# Reading a nanobody interface on a DUF938 domain-containing protein, one replacement at a time

Our target was the DUF938 domain-containing protein from Gammaproteobacteria bacterium, and the binder was a nanobody, numbered here sequentially along its chain.

Target sequence: MIDLLGNNEDLSRVDAIVCINVAHIVAWTGVERLFSIAANILESRGVLYFYGPYRYPDRTLEPSNVAFDRWLKEHNPVSGIRDYAAVESLAESSGFTLGGDRSMPSNNRSIWWVRETPAQQNDR

Starting nanobody: QVQLQESGGGLVQAGGSLRLSCAASGTTFSEFITGWYRQAPGKEREFVATIDSLGITNYADSVKGRFTISRDNAKNTVYLQMNSLKPEDTAVYYCAVLLLGPFDPSNFKSYWGQGTQVTVSS

Backbone model:
């Protein structure tokens, strides 16, 4: 357990973070915070795993995901199915490289991001 | 069998404060979106405030700066602190929780409390 108030005497980094149905539920600022937290606590080459639906520019969002996106926004206006391209851009600027993106049942995706070591990433 | 129970409504003068509570059984608030919504007579239900699984809050523009949503995970309870109340805040206030199936995200539901009346007099 990590105490964000600074009471972590034996804090260790982790190898993986698994987020199931998080990126479309939280506000975009929450997605940004997830990548920031992941960059801080993942080991070098650690994995940030996302499971859920995404919007891609080269295809039409499936009818089930259109309905789901509407339902999300009716309950929380800042939630919603994310554009894959926006998440990819955020991941790269946060020091992550795409590890994979796989089709899953019910029009969902498994997408995982690999944390780069600081010595392997050029300062920009 | 998810059950939500609101409390803390009542009659208050403009400029006053109220604190609403929503206690849950059969689910855990910390893993899902929980929020407050309101419905005034003759109007559609509208979003007031939400708190997501990461603890990030969002507010309707009409209440921003006056209302604060919070969550006590140990008590499985979500709160709405309402300050500087106005007559236009008069409504039945509902809490709701959004639930998703972890391995079948197309299986989504919302659960709603019975509502608590807030009346703000001039």
């Amino acid at each position: 357990m990590i105490d964000l108030l600074g009471n972590n005497e034996d804090l260790s980094r982790v190898d993986a973070i698994v987020c199931i149905n998080v990126a479309h539920i939280v506000a975009w600022t929450g997605v940004e915070r997830l990548f920031s937290i992941a960059a801080n606590i993942l080991e070098s080459r650690g994995v940030l795993y996302f499971y859920g639906p995404y919007r891609y520019p080269d295809r039409t969002l499936e009818p089930s995901n259109v309905a789901f996106d509407r339902w999300l926004k009716e309950h929380n206006p800042v939630s919603g199915i994310r554009d894959y391209a926006a998440v990819e851009s955020l991941a790269e600027s946060s020091g992550f490289t795409l590890g994979g993106d796989r089709s899953m049942p019910s029009n969902n995706r498994s997408i995982w991001w690999v944390r780069e070591t600081p010595a392997q990433q050029n300062d920009r | 069998q998810v059950q939500l129970q609101e409390s803390g409504g009542g009659l208050v003068q403009a400029g006053g404060s109220l604190r609403l509570s929503c206690a849950a059984s059969g689910t855990t608030f910390s893993e899902f979106i929980t929020g407050w919504y309101r419905q005034a007579p003759g109007k559609e239900r509208e979003f007031v405030a939400t708190i997501d699984s990461l603890g990030i809050t969002n507010y309707a523009d009409s209440v921003k700066g006056r209302f604060t949503i919070s969550r006590d995970n140990a008590k499985n309870t979500v709160y709405l602190q309402m300050n500087s109340l106005k007559p236009e805040d008069t409504a039945v206030y509902y809490c709701a929780v959004l639930l998703l199936g972890p391995f079948d995200p197309s299986n989504f539901k919302s659960y709603w409390g019975q509502g608590t009346q807030v009346t703000v007099s001039s």

Every structure and every effect on binding described here was computed by a prediction model; none was measured in a laboratory.

## 1. F103L

We began in CDR3, the longest of the nanobody's binding loops. The replacement was F103L, one hydrophobic side chain for a smaller one without the aromatic ring. In the starting design, F103 made only slight contact with the target's Y51.

In the predictions, this variant scored level with the starting design, which therefore stayed the current lead. L103 did settle against Y51, and its backbone gained a hydrogen bond to that residue. Elsewhere, though, the binder's D52 lost its side-chain hydrogen bond to the backbone of the target's A27. That loss may have offset the local gain.

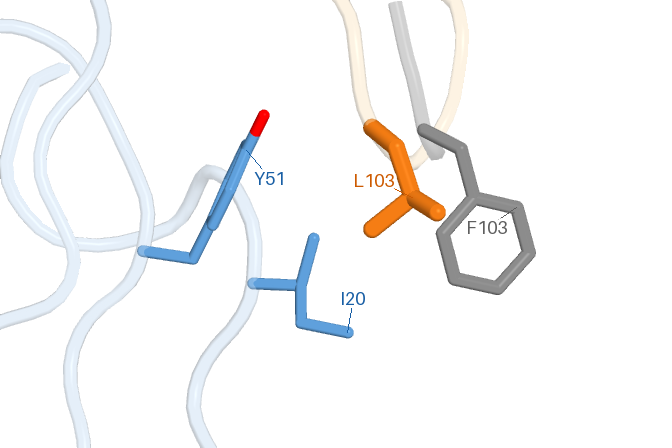
Close-up of F103L near target residues I20 and Y51, with the old side chain in gray, the new one in orange and the target in blue. These views use one predicted model apiece and draw its polar contacts as dashes; some don't hold up in repeat predictions, and the text doesn't count them.

## 2. F108M

Next came F108M, also in CDR3. F108 lay against two aromatic residues of a target helix, F68 and W71. Methionine is hydrophobic too, but it is flexible and has no ring.

Its predicted score was about the same as the lead's, so nothing was carried forward. M108 kept both aromatic neighbors and added I25. Against that, I33 lost its contact with N76, D52 its hydrogen bond to the A27 backbone, and D104 its hydrogen bond to S106. A likely reading is that the extra hydrophobic contact was paid for with polar ones.

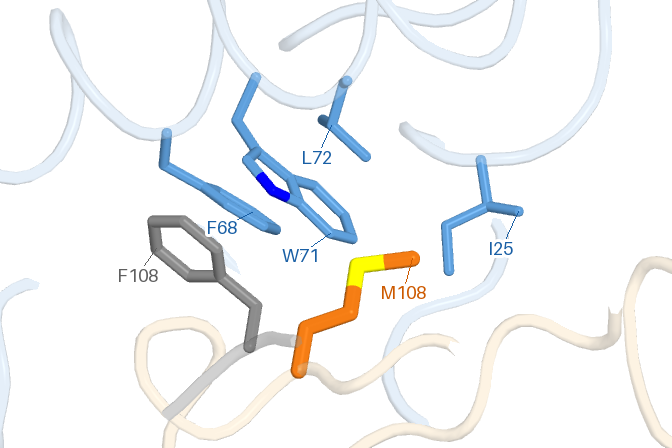
Close-up of F108M with target residues I25, F68, W71 and L72.

## 3. L98Y

The third variant carried L98Y. L98 sits in CDR3, where it packed against the target's W71 and H75. Tyrosine put a larger, aromatic side chain with a hydroxyl group in place of a compact, greasy one.

The variant scored below the current lead in the predictions, and the starting design stayed in front. The model could not place Y98 with any confidence, so there were no new contacts to interpret. The added bulk may simply have been hard to fit beside W71 and H75.

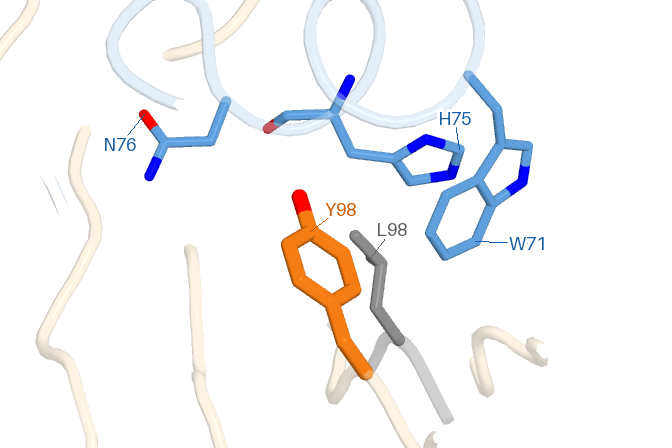
Close-up of L98Y with target residues W71, H75 and N76.

## 4. T50E

Then we moved to CDR2 for T50E. T50 is small and polar; it touched the target's N76 and formed a hydrogen bond with it. Glutamate is longer and negatively charged.

By prediction this one scored far below the lead, and it was dropped. No reliable position emerged for E50. Threonine's short polar side chain suited N76, and the likely trouble was the extra length and charge, though the model did not show us which mattered more.

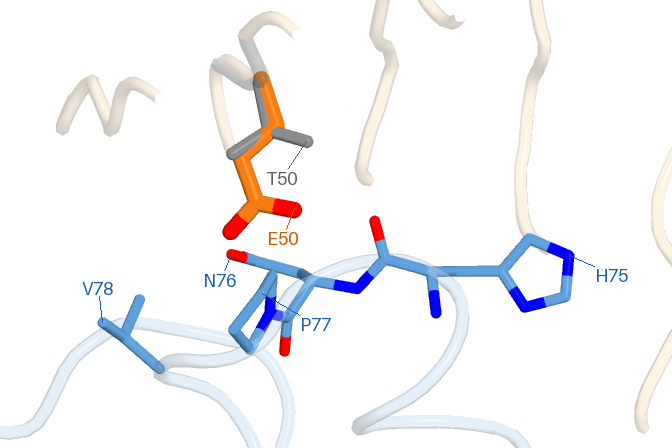
Close-up of T50E laid onto the earlier design's pose, with target residues H75, N76, P77 and V78.

## 5. N58R

N58R was also in CDR2. N58 rested against the target's V78, a hydrophobic residue. Arginine replaced that modest neutral side chain with a long, positively charged one.

The computed result was again far below the current lead, which remained the starting design. The arginine's placement was too uncertain to read. V78 offers a charged group no partner, so a bulky, charged side chain was probably a poor match there.

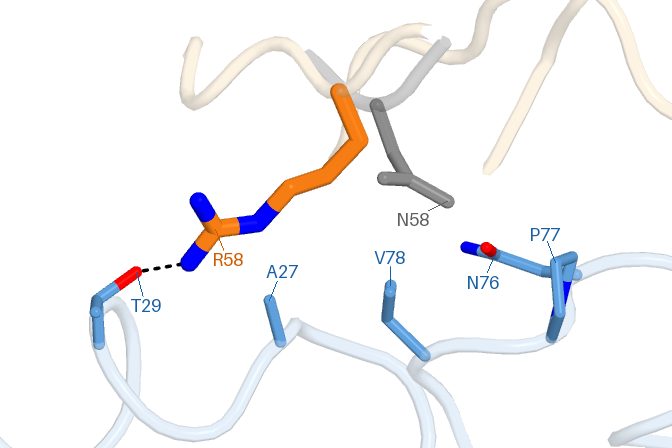
Close-up of N58R with target residues A27, T29, N76, P77 and V78.

## 6. L54I/L100G

This variant combined two replacements, L54I in CDR2 and L100G in CDR3. L54 packed against V26, G30 and L34 of the target. L100 packed against I25, F68 and W71. The first replacement kept a hydrophobic side chain of the same size but a different shape; the second removed the side chain altogether.

Together they scored below the lead in the modelled ranking, and neither was kept. I54 held on to V26 alone. G100 lost its hydrophobic contacts, although its backbone formed a hydrogen bond to N21. D52 also lost its bond to the A27 backbone, and P105 its contact with N108. Lost hydrophobic contact is a plausible cause, but the pair cannot tell us how much each replacement contributed.

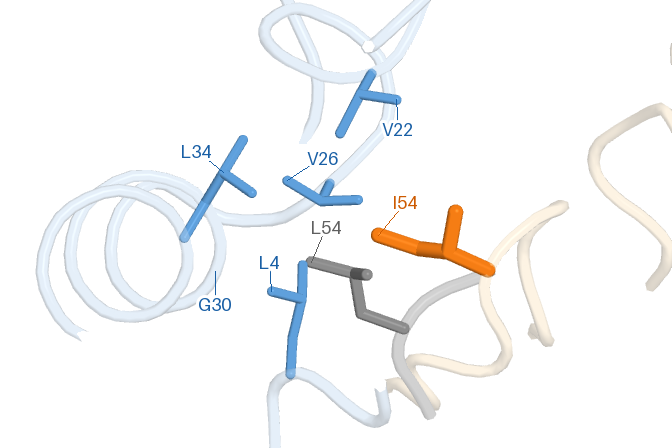
Close-up of L54I with target residues L4, V22, V26, G30 and L34.

## 7. S110R

Back in CDR3, the replacement was S110R. S110 is small, and it both touched the target's H75 and hydrogen-bonded to it. Arginine is much larger and carries a positive charge.

Predicted binding scored below the current lead, so serine stayed. R110 had no dependable pose. Its size is the simplest suspect, since a small residue had fitted against H75.

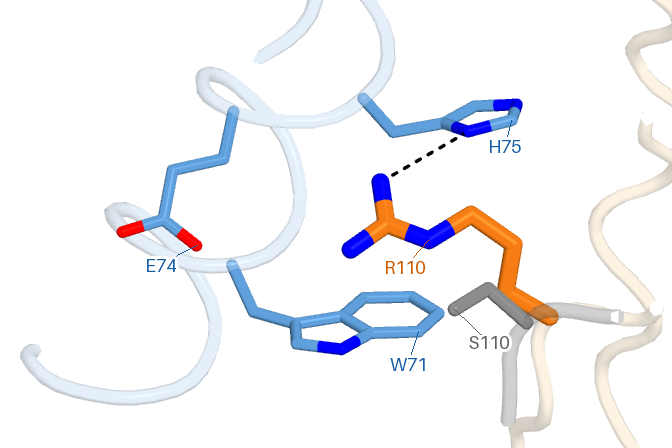
Close-up of S110R with target residues W71, E74 and H75.

## 8. F103P/S110G

Two CDR3 replacements arrived together here, F103P and S110G. F103 had only its light contact with Y51, while S110 had both contact and a hydrogen bond with H75. Proline restricts the backbone; glycine loosens it and has no side chain to offer H75.

The pair scored far below the lead in the model's estimate, and the starting design carried on. Neither new residue was confidently placed. Altered loop flexibility may have contributed, as may the loss of serine's hydroxyl, but the two effects cannot be separated.

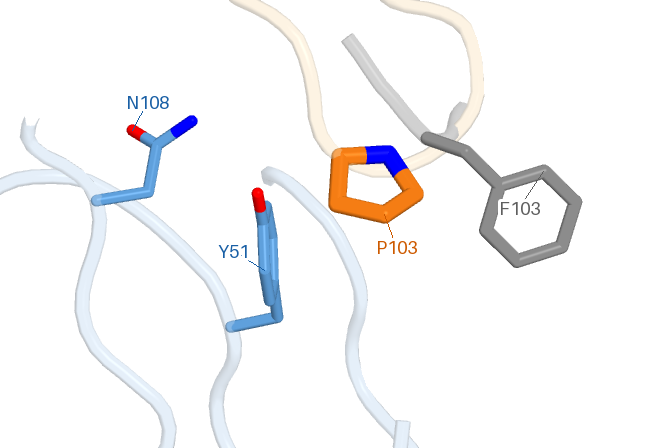
Close-up of F103P with target residues Y51 and N108.

## 9. S53I

The next variant took us to CDR2 again, with S53I. S53 is small and polar, and it only grazed the target's V26. Isoleucine is larger and hydrophobic.

This variant was predicted to score above the starting design, and it became the current lead. I53 packed against V22 and I25. There were costs: D52 gave up its hydrogen bond to the A27 backbone, and L100 its contact with I25. The likely benefit was a hydrophobic side chain meeting hydrophobic neighbors.

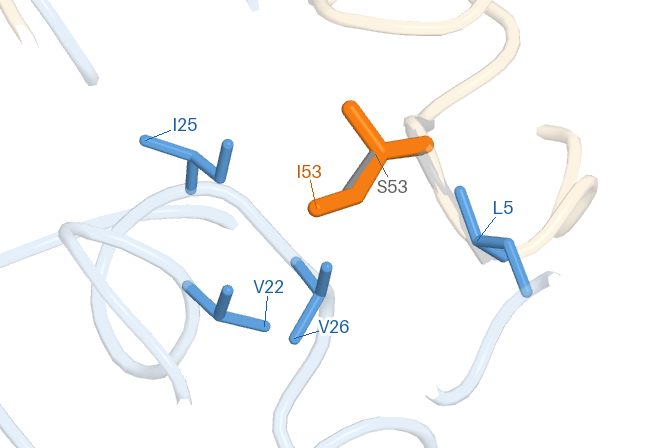
Close-up of S53I with target residues L5, V22, I25 and V26.

## 10. F108Y

With I53 in place, we returned to position 108, this time for F108Y. The phenylalanine still packed against F68 and W71. Tyrosine kept the ring and added a hydroxyl group.

The computed score rose above the lead's, so Y108 joined I53 in the new current lead. Yet the listed contacts were the same two, F68 and W71. They show that the aromatic packing survived; they do not explain the improvement.

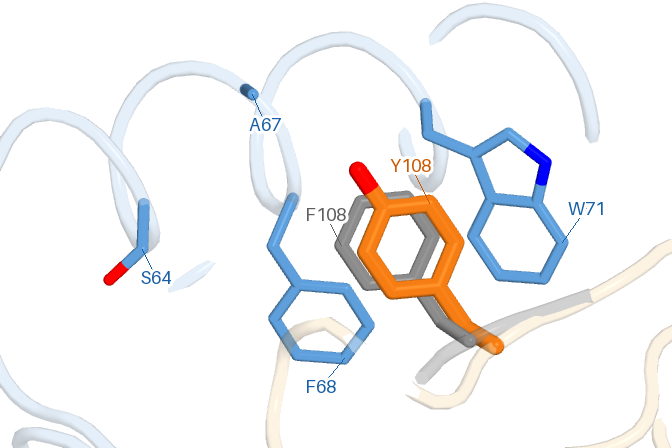
Close-up of F108Y with target residues S64, A67, F68 and W71.

## 11. P102Y

P102Y came next, in CDR3. The backbone of P102 formed a hydrogen bond to the target's N21, while its side chain had no listed contact. Tyrosine brought in a large aromatic group.

Its modelled score was on a par with the lead's, and P102 was retained. The backbone hydrogen bond to N21 persisted, and Y102 also packed against I20. That added contact brought no clear predicted advantage, and the contacts don't say why.

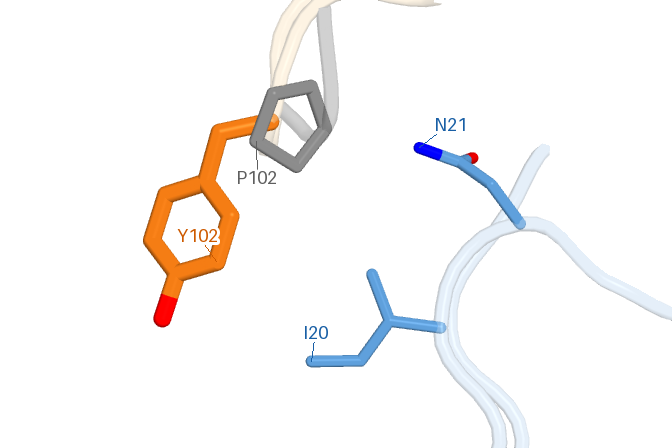
Close-up of P102Y with target residues I20 and N21.

## 12. L54I

Now L54I appeared on its own. In the current lead, L54 packed against V26 and G30.

Even alone, the replacement scored below the lead in the predictions, so leucine stayed. I54 kept both contacts and gained one with L4. The contact list therefore doesn't account for the drop. Leucine and isoleucine are equal in size but branch differently, and shape may be what mattered.

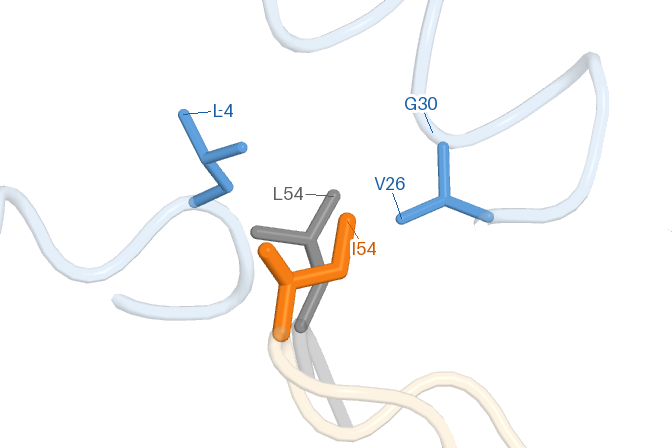
Close-up of L54I with target residues L4, V26 and G30.

## 13. D52W

The replacement in this variant was D52W. D52, in CDR2, rested against V26; in some of the other models its side chain also hydrogen-bonded to the backbone of A27. Tryptophan is far bulkier and carries no negative charge.

The prediction put it far below the current lead, which was left unchanged. W52 had no settled position in the model. Its bulk was probably difficult to accommodate where the smaller aspartate had sat.

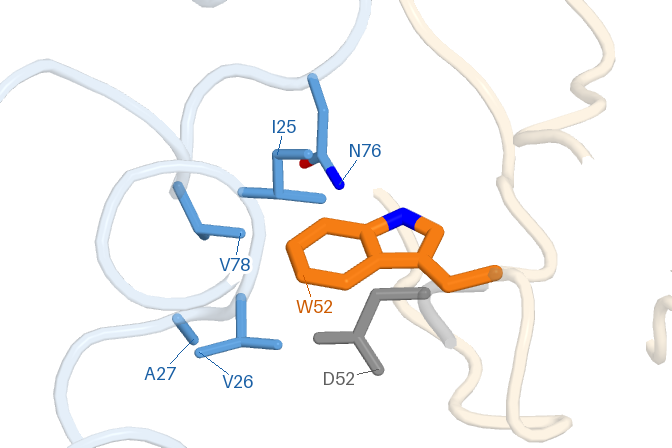
Close-up of D52W with target residues I25, V26, A27, N76 and V78.

## 14. I33T/L100V

This variant joined I33T in CDR1 to L100V in CDR3. I33 packed against I25, and L100 against N21, F68 and W71. Threonine is smaller and more polar than isoleucine; valine is a slightly shorter hydrophobic residue than leucine.

The combination scored above the lead by prediction, and both replacements were carried forward. T33 made only marginal contact with I25 and N76. V100 kept N21, F68 and W71 and added I25. Perhaps valine took over part of the hydrophobic contact that I33 had supplied, but neither replacement was tested alone, so the credit stays shared.

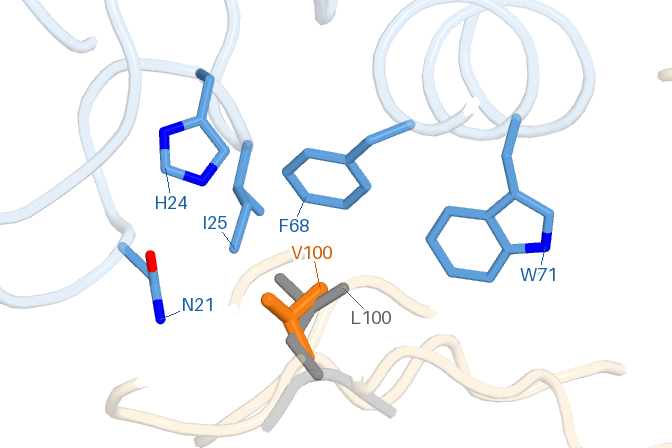
Close-up of L100V with target residues N21, H24, I25, F68 and W71.

## 15. L98E

Position 98 came round again with L98E. L98 still packed against W71 and H75. Glutamate swapped its hydrophobic side chain for a negatively charged one.

In the computed ranking it scored below the current lead, and L98 remained. E98 touched W71 but no longer H75. S110 picked up contact with H75, while the backbones of L54 and P102 lost hydrogen bonds to R33 and N21, respectively. A charged group was likely a weaker partner for W71 than leucine had been.

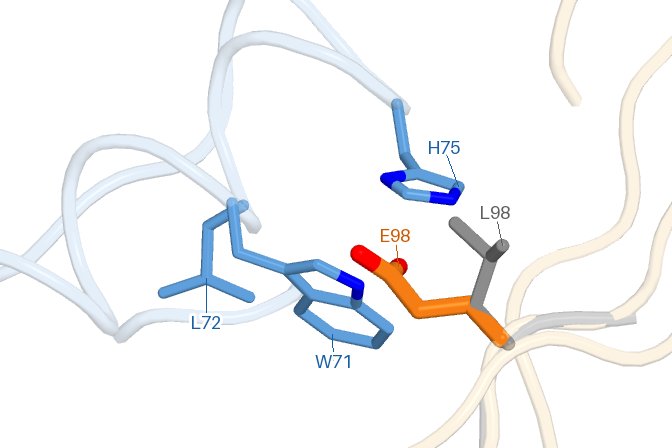
Close-up of L98E with target residues W71, L72 and H75.

## 16. T50N/I56Y

Here two CDR2 replacements were combined, T50N and I56Y. T50 packed against N76 and hydrogen-bonded to it; I56 packed against R33. Asparagine stayed polar but was slightly larger, and tyrosine added an aromatic ring.

The pair scored below the lead in the model, and neither was adopted. N50 kept the hydrogen bond to N76 without the packing. Y56 kept R33 and added G30. Meanwhile, D52 lost its hydrogen bond to the A27 backbone, and L54 its backbone bond to R33. Those losses may have outweighed the new contact, but the share owed to each replacement is unknown.

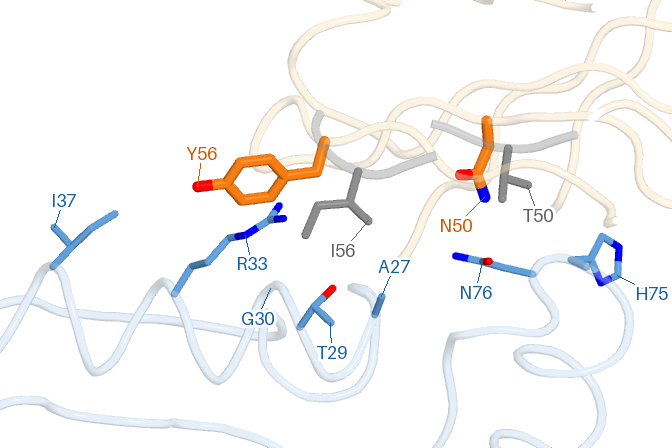
Close-up of I56Y and T50N with target residues A27, T29, G30, R33, I37, H75 and N76.

## The best design and what this target wants

The overall best was the lead set by I33T/L100V, which also carried S53I and F108Y. It was predicted to score far above the starting design, with a confidently modelled interface.

Best nanobody: QVQLQESGGGLVQAGGSLRLSCAASGTTFSEFTTGWYRQAPGKEREFVATIDILGITNYADSVKGRFTISRDNAKNTVYLQMNSLKPEDTAVYYCAVLLVGPFDPSNYKSYWGQGTQVTVSS

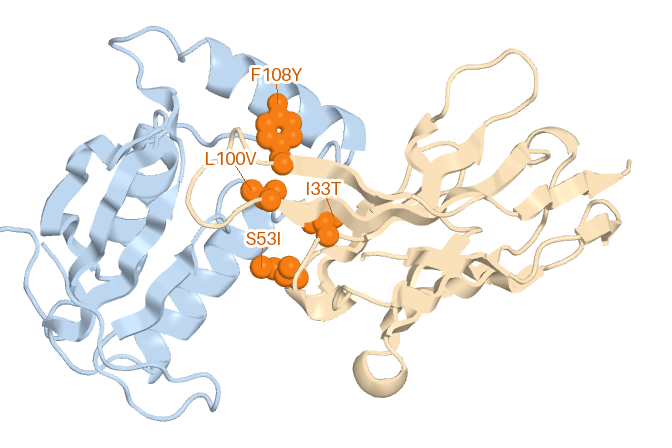
The whole final complex, with the target in pale blue, the binder in pale orange and the side chains that differ from the start shown as orange spheres.

The predictions favor a hydrophobic CDR3 surface against the target's F68 and W71. Position 98 favored leucine over both tyrosine and glutamate. Position 108 favored an aromatic residue, with tyrosine ahead of phenylalanine and methionine merely level with phenylalanine. At position 100, valine looked suitable, though it was tested only alongside I33T; glycine appeared only in a losing pair.

CDR2 needs a finer mixture. Isoleucine at 53 suited the hydrophobic patch around V22, I25 and V26, while leucine at 54 was preferred to isoleucine. Position 50 favored threonine, small and polar, beside N76: glutamate fared far worse, and asparagine did worse in a pair. Keeping D52 and N58 was also favored, since tryptophan and arginine there were both predicted to be strongly harmful.

Some positions leave more doubt. F103L and P102Y changed little, so extra contact there is no promise of gain. Serine at 110 was favored over arginine, while glycine was tested only with F103P.

What to avoid, then, is added charge at 50, 58 or 98, and added bulk at 52 or 110. A new contact is worth having only if the rest of the interface holds together around it.